The target is a carrier domain-containing protein from Bradyrhizobium: MPPNTGQTLALVYGCLDEINDLRPPEEAIEKRPDVLLVGEGGSLDSLALTMLILNLERQASKMSGKEISLLDGRELEDNLARFATPAALAELVDEAVGA

The starting nanobody, numbered sequentially along its chain: QVQLQESGGGLVQTGGSLRLSCKASGRTFLKMVIAWSRQAPGKQREFVASIFVILGETYYSGSVKGRFTVSRDNAKETVYLQMNDLKPEDSAVYYCAAGVPVSYDFGPGVFEYWGRGTQVTVSS

All structures and binding changes here are computed predictions, not measurements.

Q: Are histidine in place of the binder's Ile54 and glycine in place of its Tyr104 likely to strengthen binding?

A: No, they probably weaken it greatly. Ile54 lies against target Ser46 and Leu49, and Tyr104 against target Leu22, Leu47 and Met51. The variant cannot be placed reliably, perhaps because it gives up so much nonpolar surface.

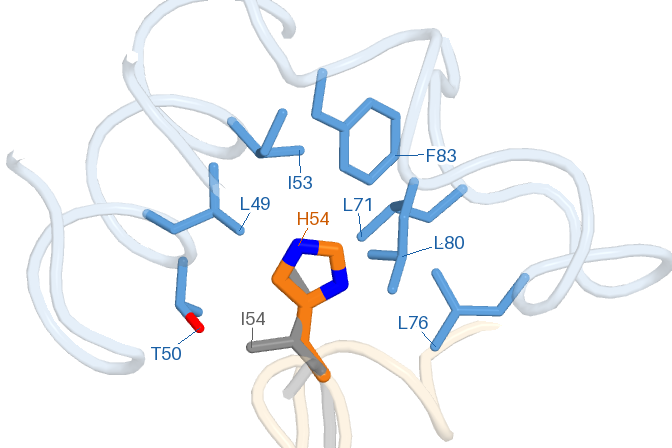
Histidine in place of Ile54, overlaid on the earlier pose near target Leu49 and Leu71, with the old side chain gray, the new orange and the target's residues blue. These views use one predicted model apiece and draw its polar contacts as dashes; the text counts only contacts that most of the models share.

Q: Arginine in place of binder Val102 would impair recognition of the target. True?

A: Not true; predicted recognition improves, and this becomes the running best. Valine grazes target Met51, whereas arginine grazes target Leu47. Binder Pro101 and Phe106 lose contact with Leu47, but binder Tyr104 gains a hydrogen bond to target Asp45, so the benefit may be indirect.

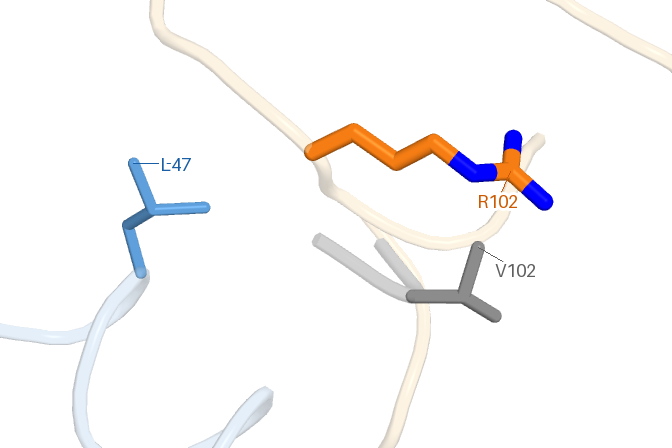
Arginine in place of Val102, beside target Leu47.

Q: What is the expected effect of leucine in place of both Phe52 and Gly56 in the binder?

A: Binding is expected to diminish sharply, with no dependable pose. The Phe52 ring rests on target Ser46 and Leu47, while Gly56 has no lasting contact. Losing either the ring or glycine's flexibility could be responsible.

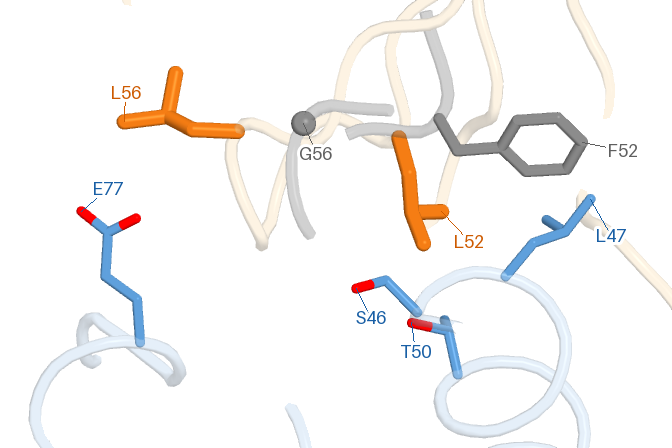
Leucines in place of Phe52 and Gly56, near target Ser46, Leu47 and Thr50.

Q: With glutamate in place of Lys31 and leucine in place of Arg102, does the nanobody bind less well than the running best?

A: Yes, far less well in the prediction, and its placement is uncertain. Lys31 forms a salt bridge with target Glu57, which glutamate might repel. The mutation at 102, on the fringe of target Leu47, may also contribute.

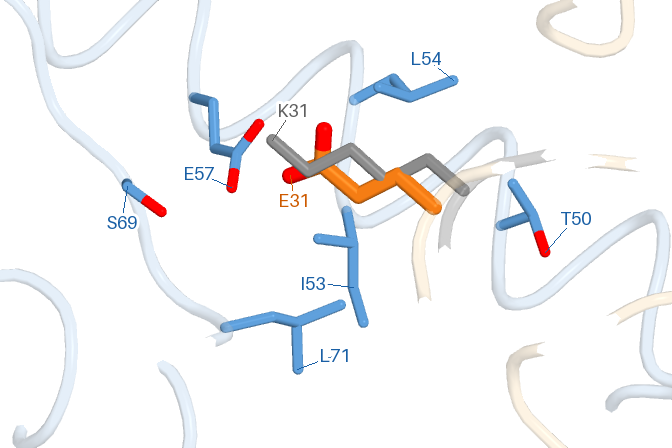
Glutamate in place of Lys31, near target Leu54, Glu57 and Leu71.

Q: Is phenylalanine in place of binder Lys31 likely to strengthen binding?

A: No, it probably weakens it. The ring keeps target Leu71 and adds Thr50 and Ile53, but gives up Leu54 and the salt bridge, apparently a poor trade. Next door, binder Leu30 now meets target Leu76.

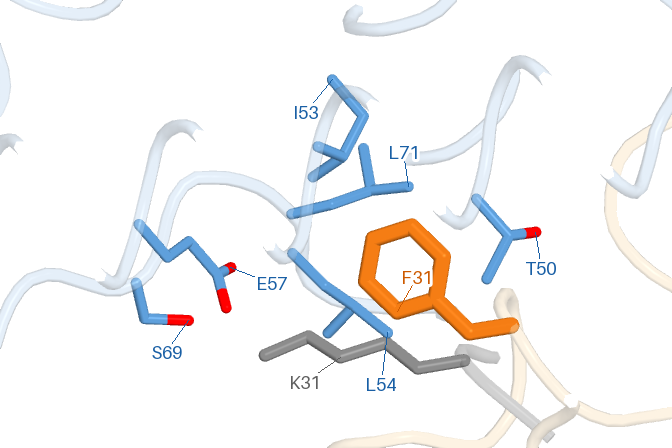
Phenylalanine in place of Lys31, near target Thr50, Ile53 and Leu71.

Q: Glycine in place of binder Leu30, together with phenylalanine in place of Lys31, would impair recognition. True?

A: Not true; modelled recognition improves, and both mutations carry forward. Glycine only brushes target Leu71 and Gly73, where leucine sat firmly, but the ring now spans target Thr50, Ile53, Leu54, Glu57 and Leu71. Binder Phe29 also gains target Gly73, and binder Leu55 gains target Asp45 and Leu80. Only glycine separates this step from the previous one, suggesting that a small, flexible neighbour lets the ring settle against the helix.

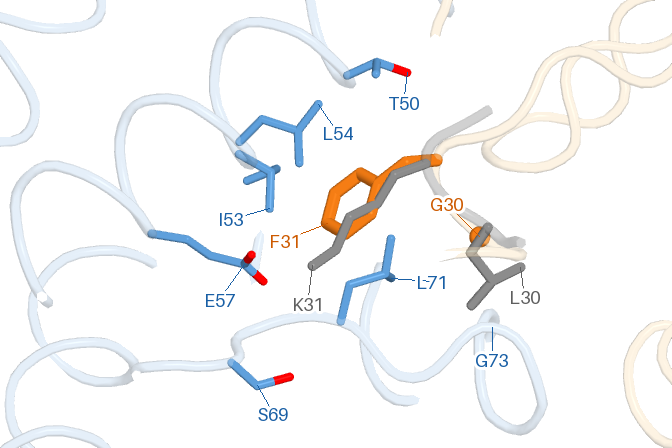
Glycine and phenylalanine in place of Leu30 and Lys31, near target Ile53, Leu54, Leu71 and Gly73.

Q: What should we expect from leucine in place of binder Met32, aspartate in place of Glu57 and valine in place of Pro108?

A: They are expected to enhance binding, and all three join the running best. Aspartate keeps glutamate's hydrogen bond to target Ser46 with a shorter, less mobile side chain. Positions 32 and 108 have no persistent contact before or after, so the contacts leave the gain unexplained.

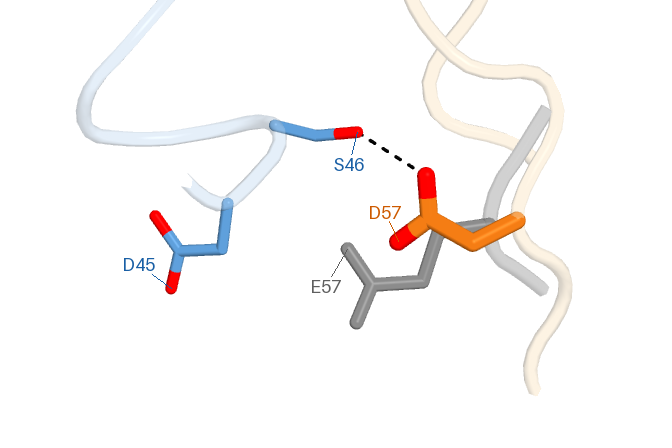
Aspartate in place of binder Glu57, beside target Asp45 and Ser46.

Q: Does the variant with methionine in place of Phe31 and isoleucine in place of Leu55 bind less well than the running best?

A: Yes, predicted binding is much weaker. Methionine misses target Thr50, while isoleucine keeps target Ser46 and Leu49 but loses Asp45 and Leu80. Binder Phe29, Glu77 and Pro101 lose contacts too. Both replacements are hydrophobic, so shape seems to matter.

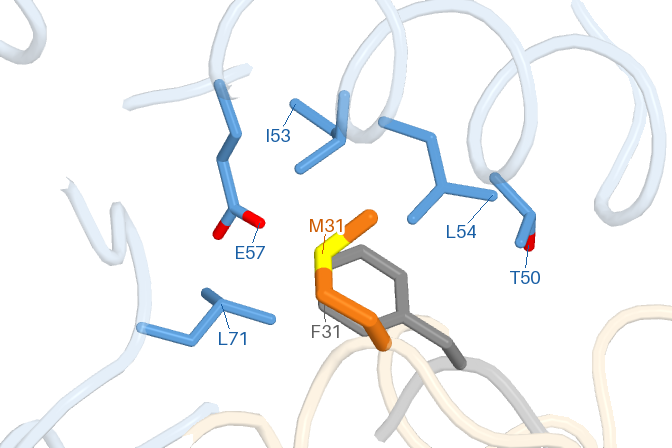
Methionine in place of Phe31, near target Thr50, Ile53 and Leu54.

Q: Are tyrosine in place of binder Phe31, glutamate in place of Asp57 and leucine in place of Phe106 likely to strengthen binding?

A: No, they probably weaken it greatly. Tyrosine hydrogen-bonds to target Glu57, glutamate keeps the bond to target Ser46, and position 106 stays out of steady contact. Binder Tyr104 gains target Leu22 but loses its bond to Asp45, a possible cost that cannot be assigned to one mutation.

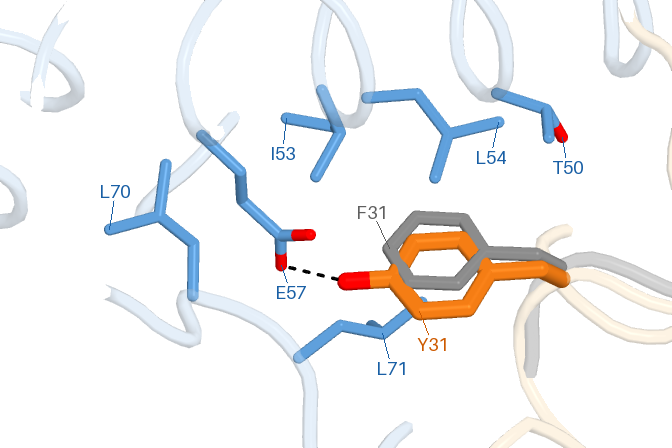
Tyrosine in place of Phe31, near target Ile53, Glu57 and Leu71.

Q: Leucine in place of binder Val100, with glutamate in place of Gly109, would impair recognition. True?

A: Not true; predicted recognition stays about level, and the running best stands. Valine skims target Thr50 and Leu54, and the longer leucine leans properly on Leu54. Neither residue at 109 engages the target.

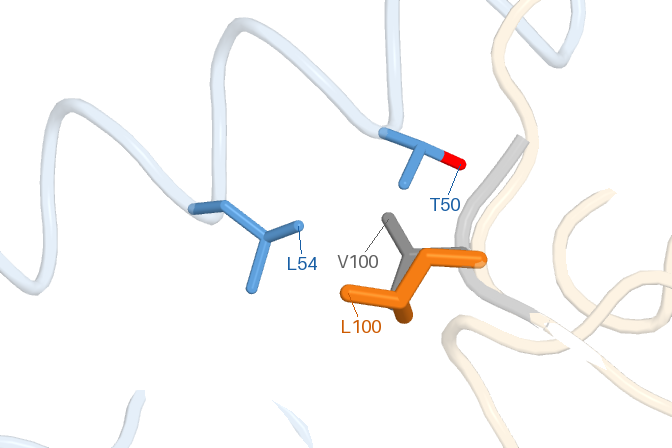
Leucine in place of Val100, beside target Thr50 and Leu54.

Q: What is the expected effect of leucine in place of binder Gly30 and serine in place of Asp57?

A: Binding is expected to fall steeply. Serine still bonds to target Ser46. Leucine presses on target Leu71 and Leu76, while binder Phe29 and Glu77 lose target Gly73 and Arg74, respectively. This fits the idea that bulk beside Phe31 hurts, though serine may share the blame.

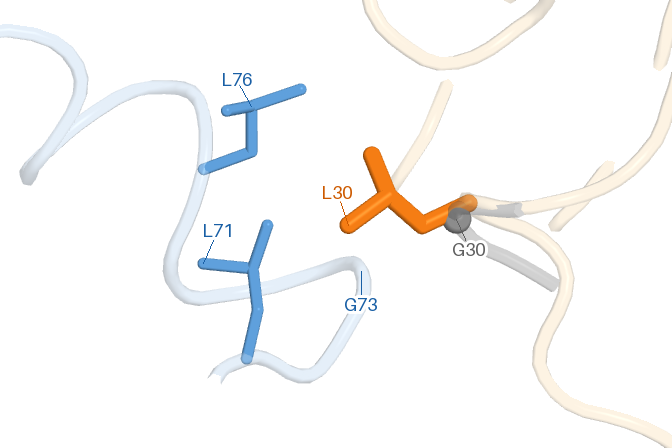
Leucine in place of Gly30, near target Leu71, Gly73 and Leu76.

Q: With tyrosine in place of Phe31, serine in place of Arg102 and arginine in place of Tyr104, does the nanobody bind less well?

A: Yes, computed binding is far weaker. Tyr31 again bonds to target Glu57, and serine, like arginine, just reaches target Leu47. Arg104 loses both the bond to target Asp45 and the ring's contact with Leu47, a plausible cause that is not isolated here.

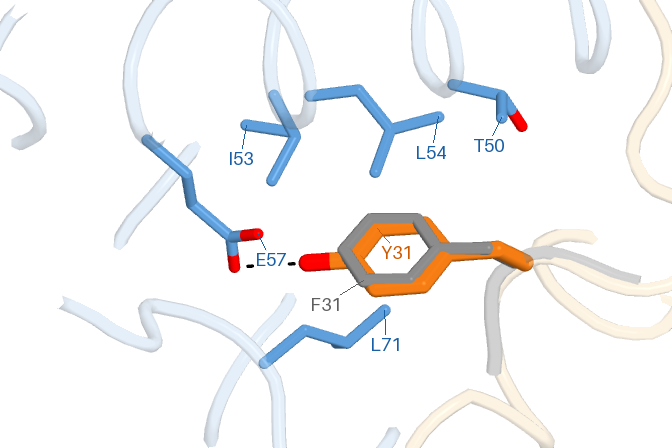
Tyrosine in place of Phe31, near target Thr50, Leu54 and Glu57.

Q: Are asparagine in place of binder Phe31, threonine in place of Val53 and serine in place of Asp57 likely to strengthen binding?

A: No, they probably weaken it severely, and no trustworthy pose emerges. Small, polar asparagine seems ill suited to covering target Ile53, Leu54 and Leu71. The other mutations, near target Leu76 and Ser46, may add to the loss.

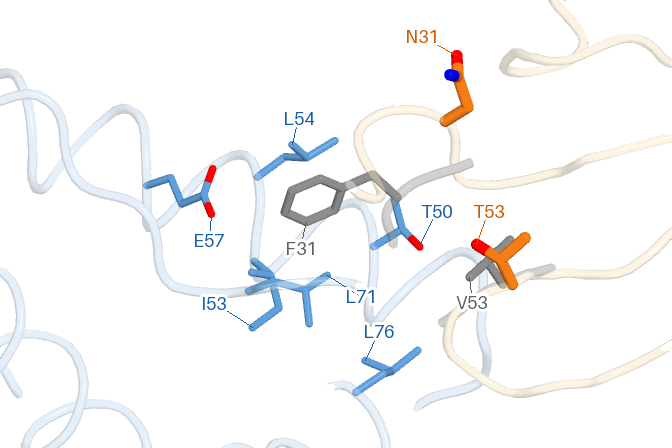
Asparagine and threonine in place of Phe31 and Val53, overlaid on the earlier pose near target Ile53, Leu71 and Leu76.

Q: Serine in place of binder Ile54, glutamine in place of Asp57 and asparagine in place of Pro101 would impair recognition. True?

A: True; predicted recognition suffers heavily, and the new contacts are uncertain. Ile54 covers target Ser46, Leu49 and Leu71, Asp57 bonds to Ser46, and Pro101 sits on target Leu47 and Thr50. Polar replacements probably match those leucines poorly.

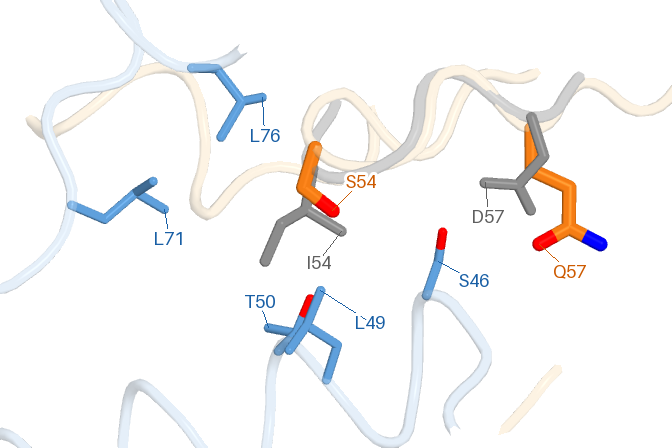
Serine and glutamine in place of Ile54 and Asp57, overlaid on the earlier pose near target Ser46, Leu49 and Leu71.

Q: What should we expect from leucine in place of binder Val100 alone?

A: It is expected to have essentially no effect and is not kept. Fuller contact with target Leu54 again brings no evident benefit.

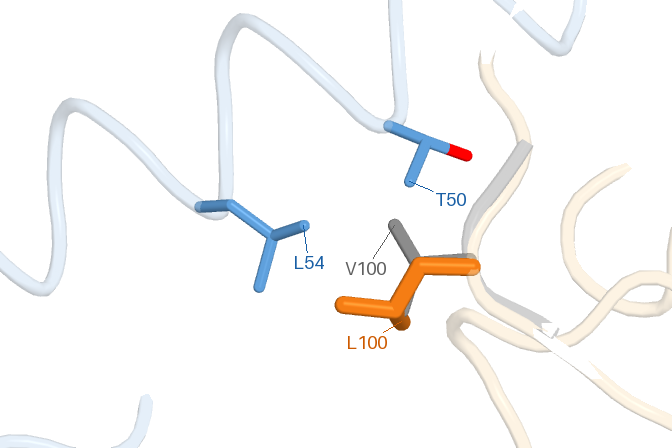
Leucine in place of Val100, with target Thr50 and Leu54.

Q: Does the variant with phenylalanine in place of both Val53 and Ser103 bind less well than the running best?

A: Yes, much less well, as modelled. Old and new side chains alike only graze the target, position 53 at Leu76 and position 103 at Leu47, while binder Ile54 gains contact with Leu76. These contacts do not explain the drop.

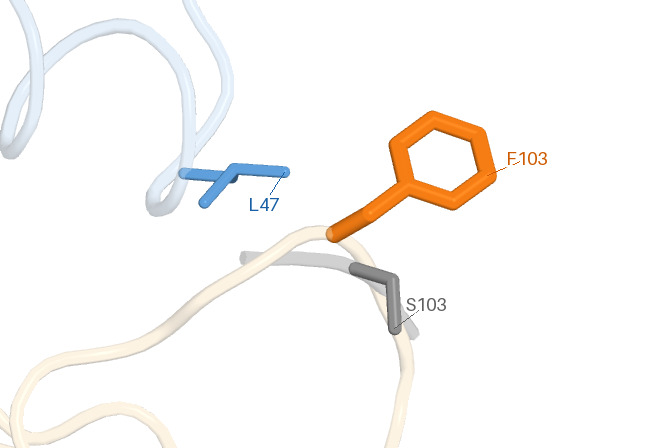
Phenylalanine in place of Ser103, beside target Leu47.

Q: Is arginine in place of binder Gly99 likely to strengthen binding?

A: No, it probably weakens it greatly. Neither residue holds a target contact, yet binder Tyr104 loses both target Asp45 and Leu47. A large side chain here may reshape the CDR3 loop that presents the tyrosine.

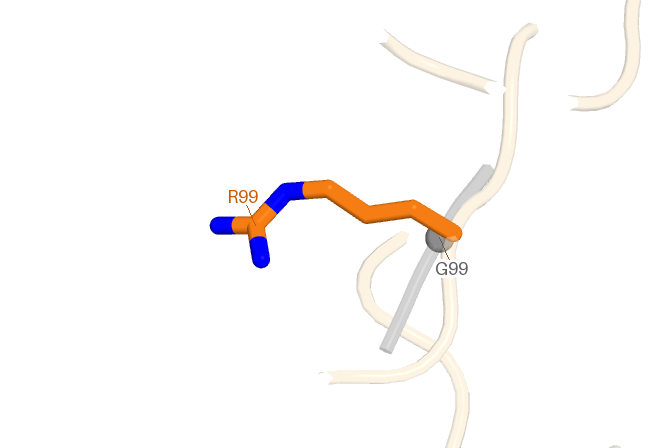
Arginine in place of Gly99, with no target residue close enough to draw.

The best design overall carries Gly30, Phe31, Leu32, Asp57, Arg102 and Val108. Its predicted binding is far better than the starting nanobody's, with moderate confidence in the interface.

Its sequence: QVQLQESGGGLVQTGGSLRLSCKASGRTFGFLVIAWSRQAPGKQREFVASIFVILGDTYYSGSVKGRFTVSRDNAKETVYLQMNDLKPEDSAVYYCAAGVPRSYDFGVGVFEYWGRGTQVTVSS

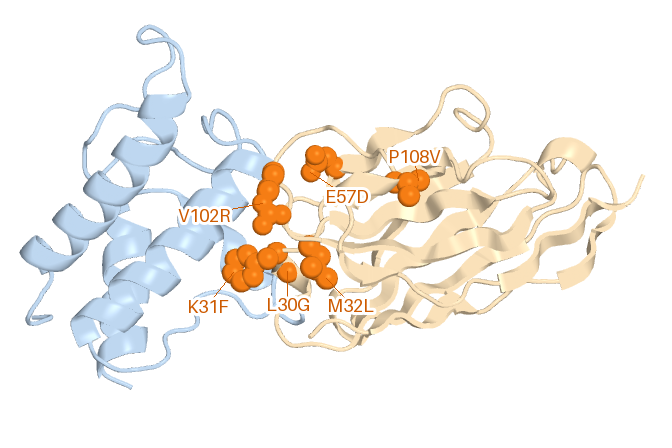
The final complex, with the target pale blue, the binder pale orange and side chains that differ from the start as orange spheres.

Against this target, the predictions favor phenylalanine at binder position 31, covering the target's helix from Thr50 to Glu57 and its Leu71, provided it has glycine beside it at 30. In CDR2, they favor hydrophobic Phe52, Ile54 and Leu55 around target Ser46 and Leu49, with binder Asp57 hydrogen-bonding to that serine. In CDR3, they favor Pro101 and Tyr104 against target Leu47, the tyrosine also bonding to target Asp45, with binder Gly99 and Arg102 apparently supporting the loop. Binder position 100 accepts valine or leucine.

The predictions argue against arginine at binder position 99 and leucine at 30 beside Phe31. Less certainly, because the mutations come in groups, they also disfavor polar residues at 31, 54 and 101, added rings at 53 and 103, and removing the rings at 52 and 104.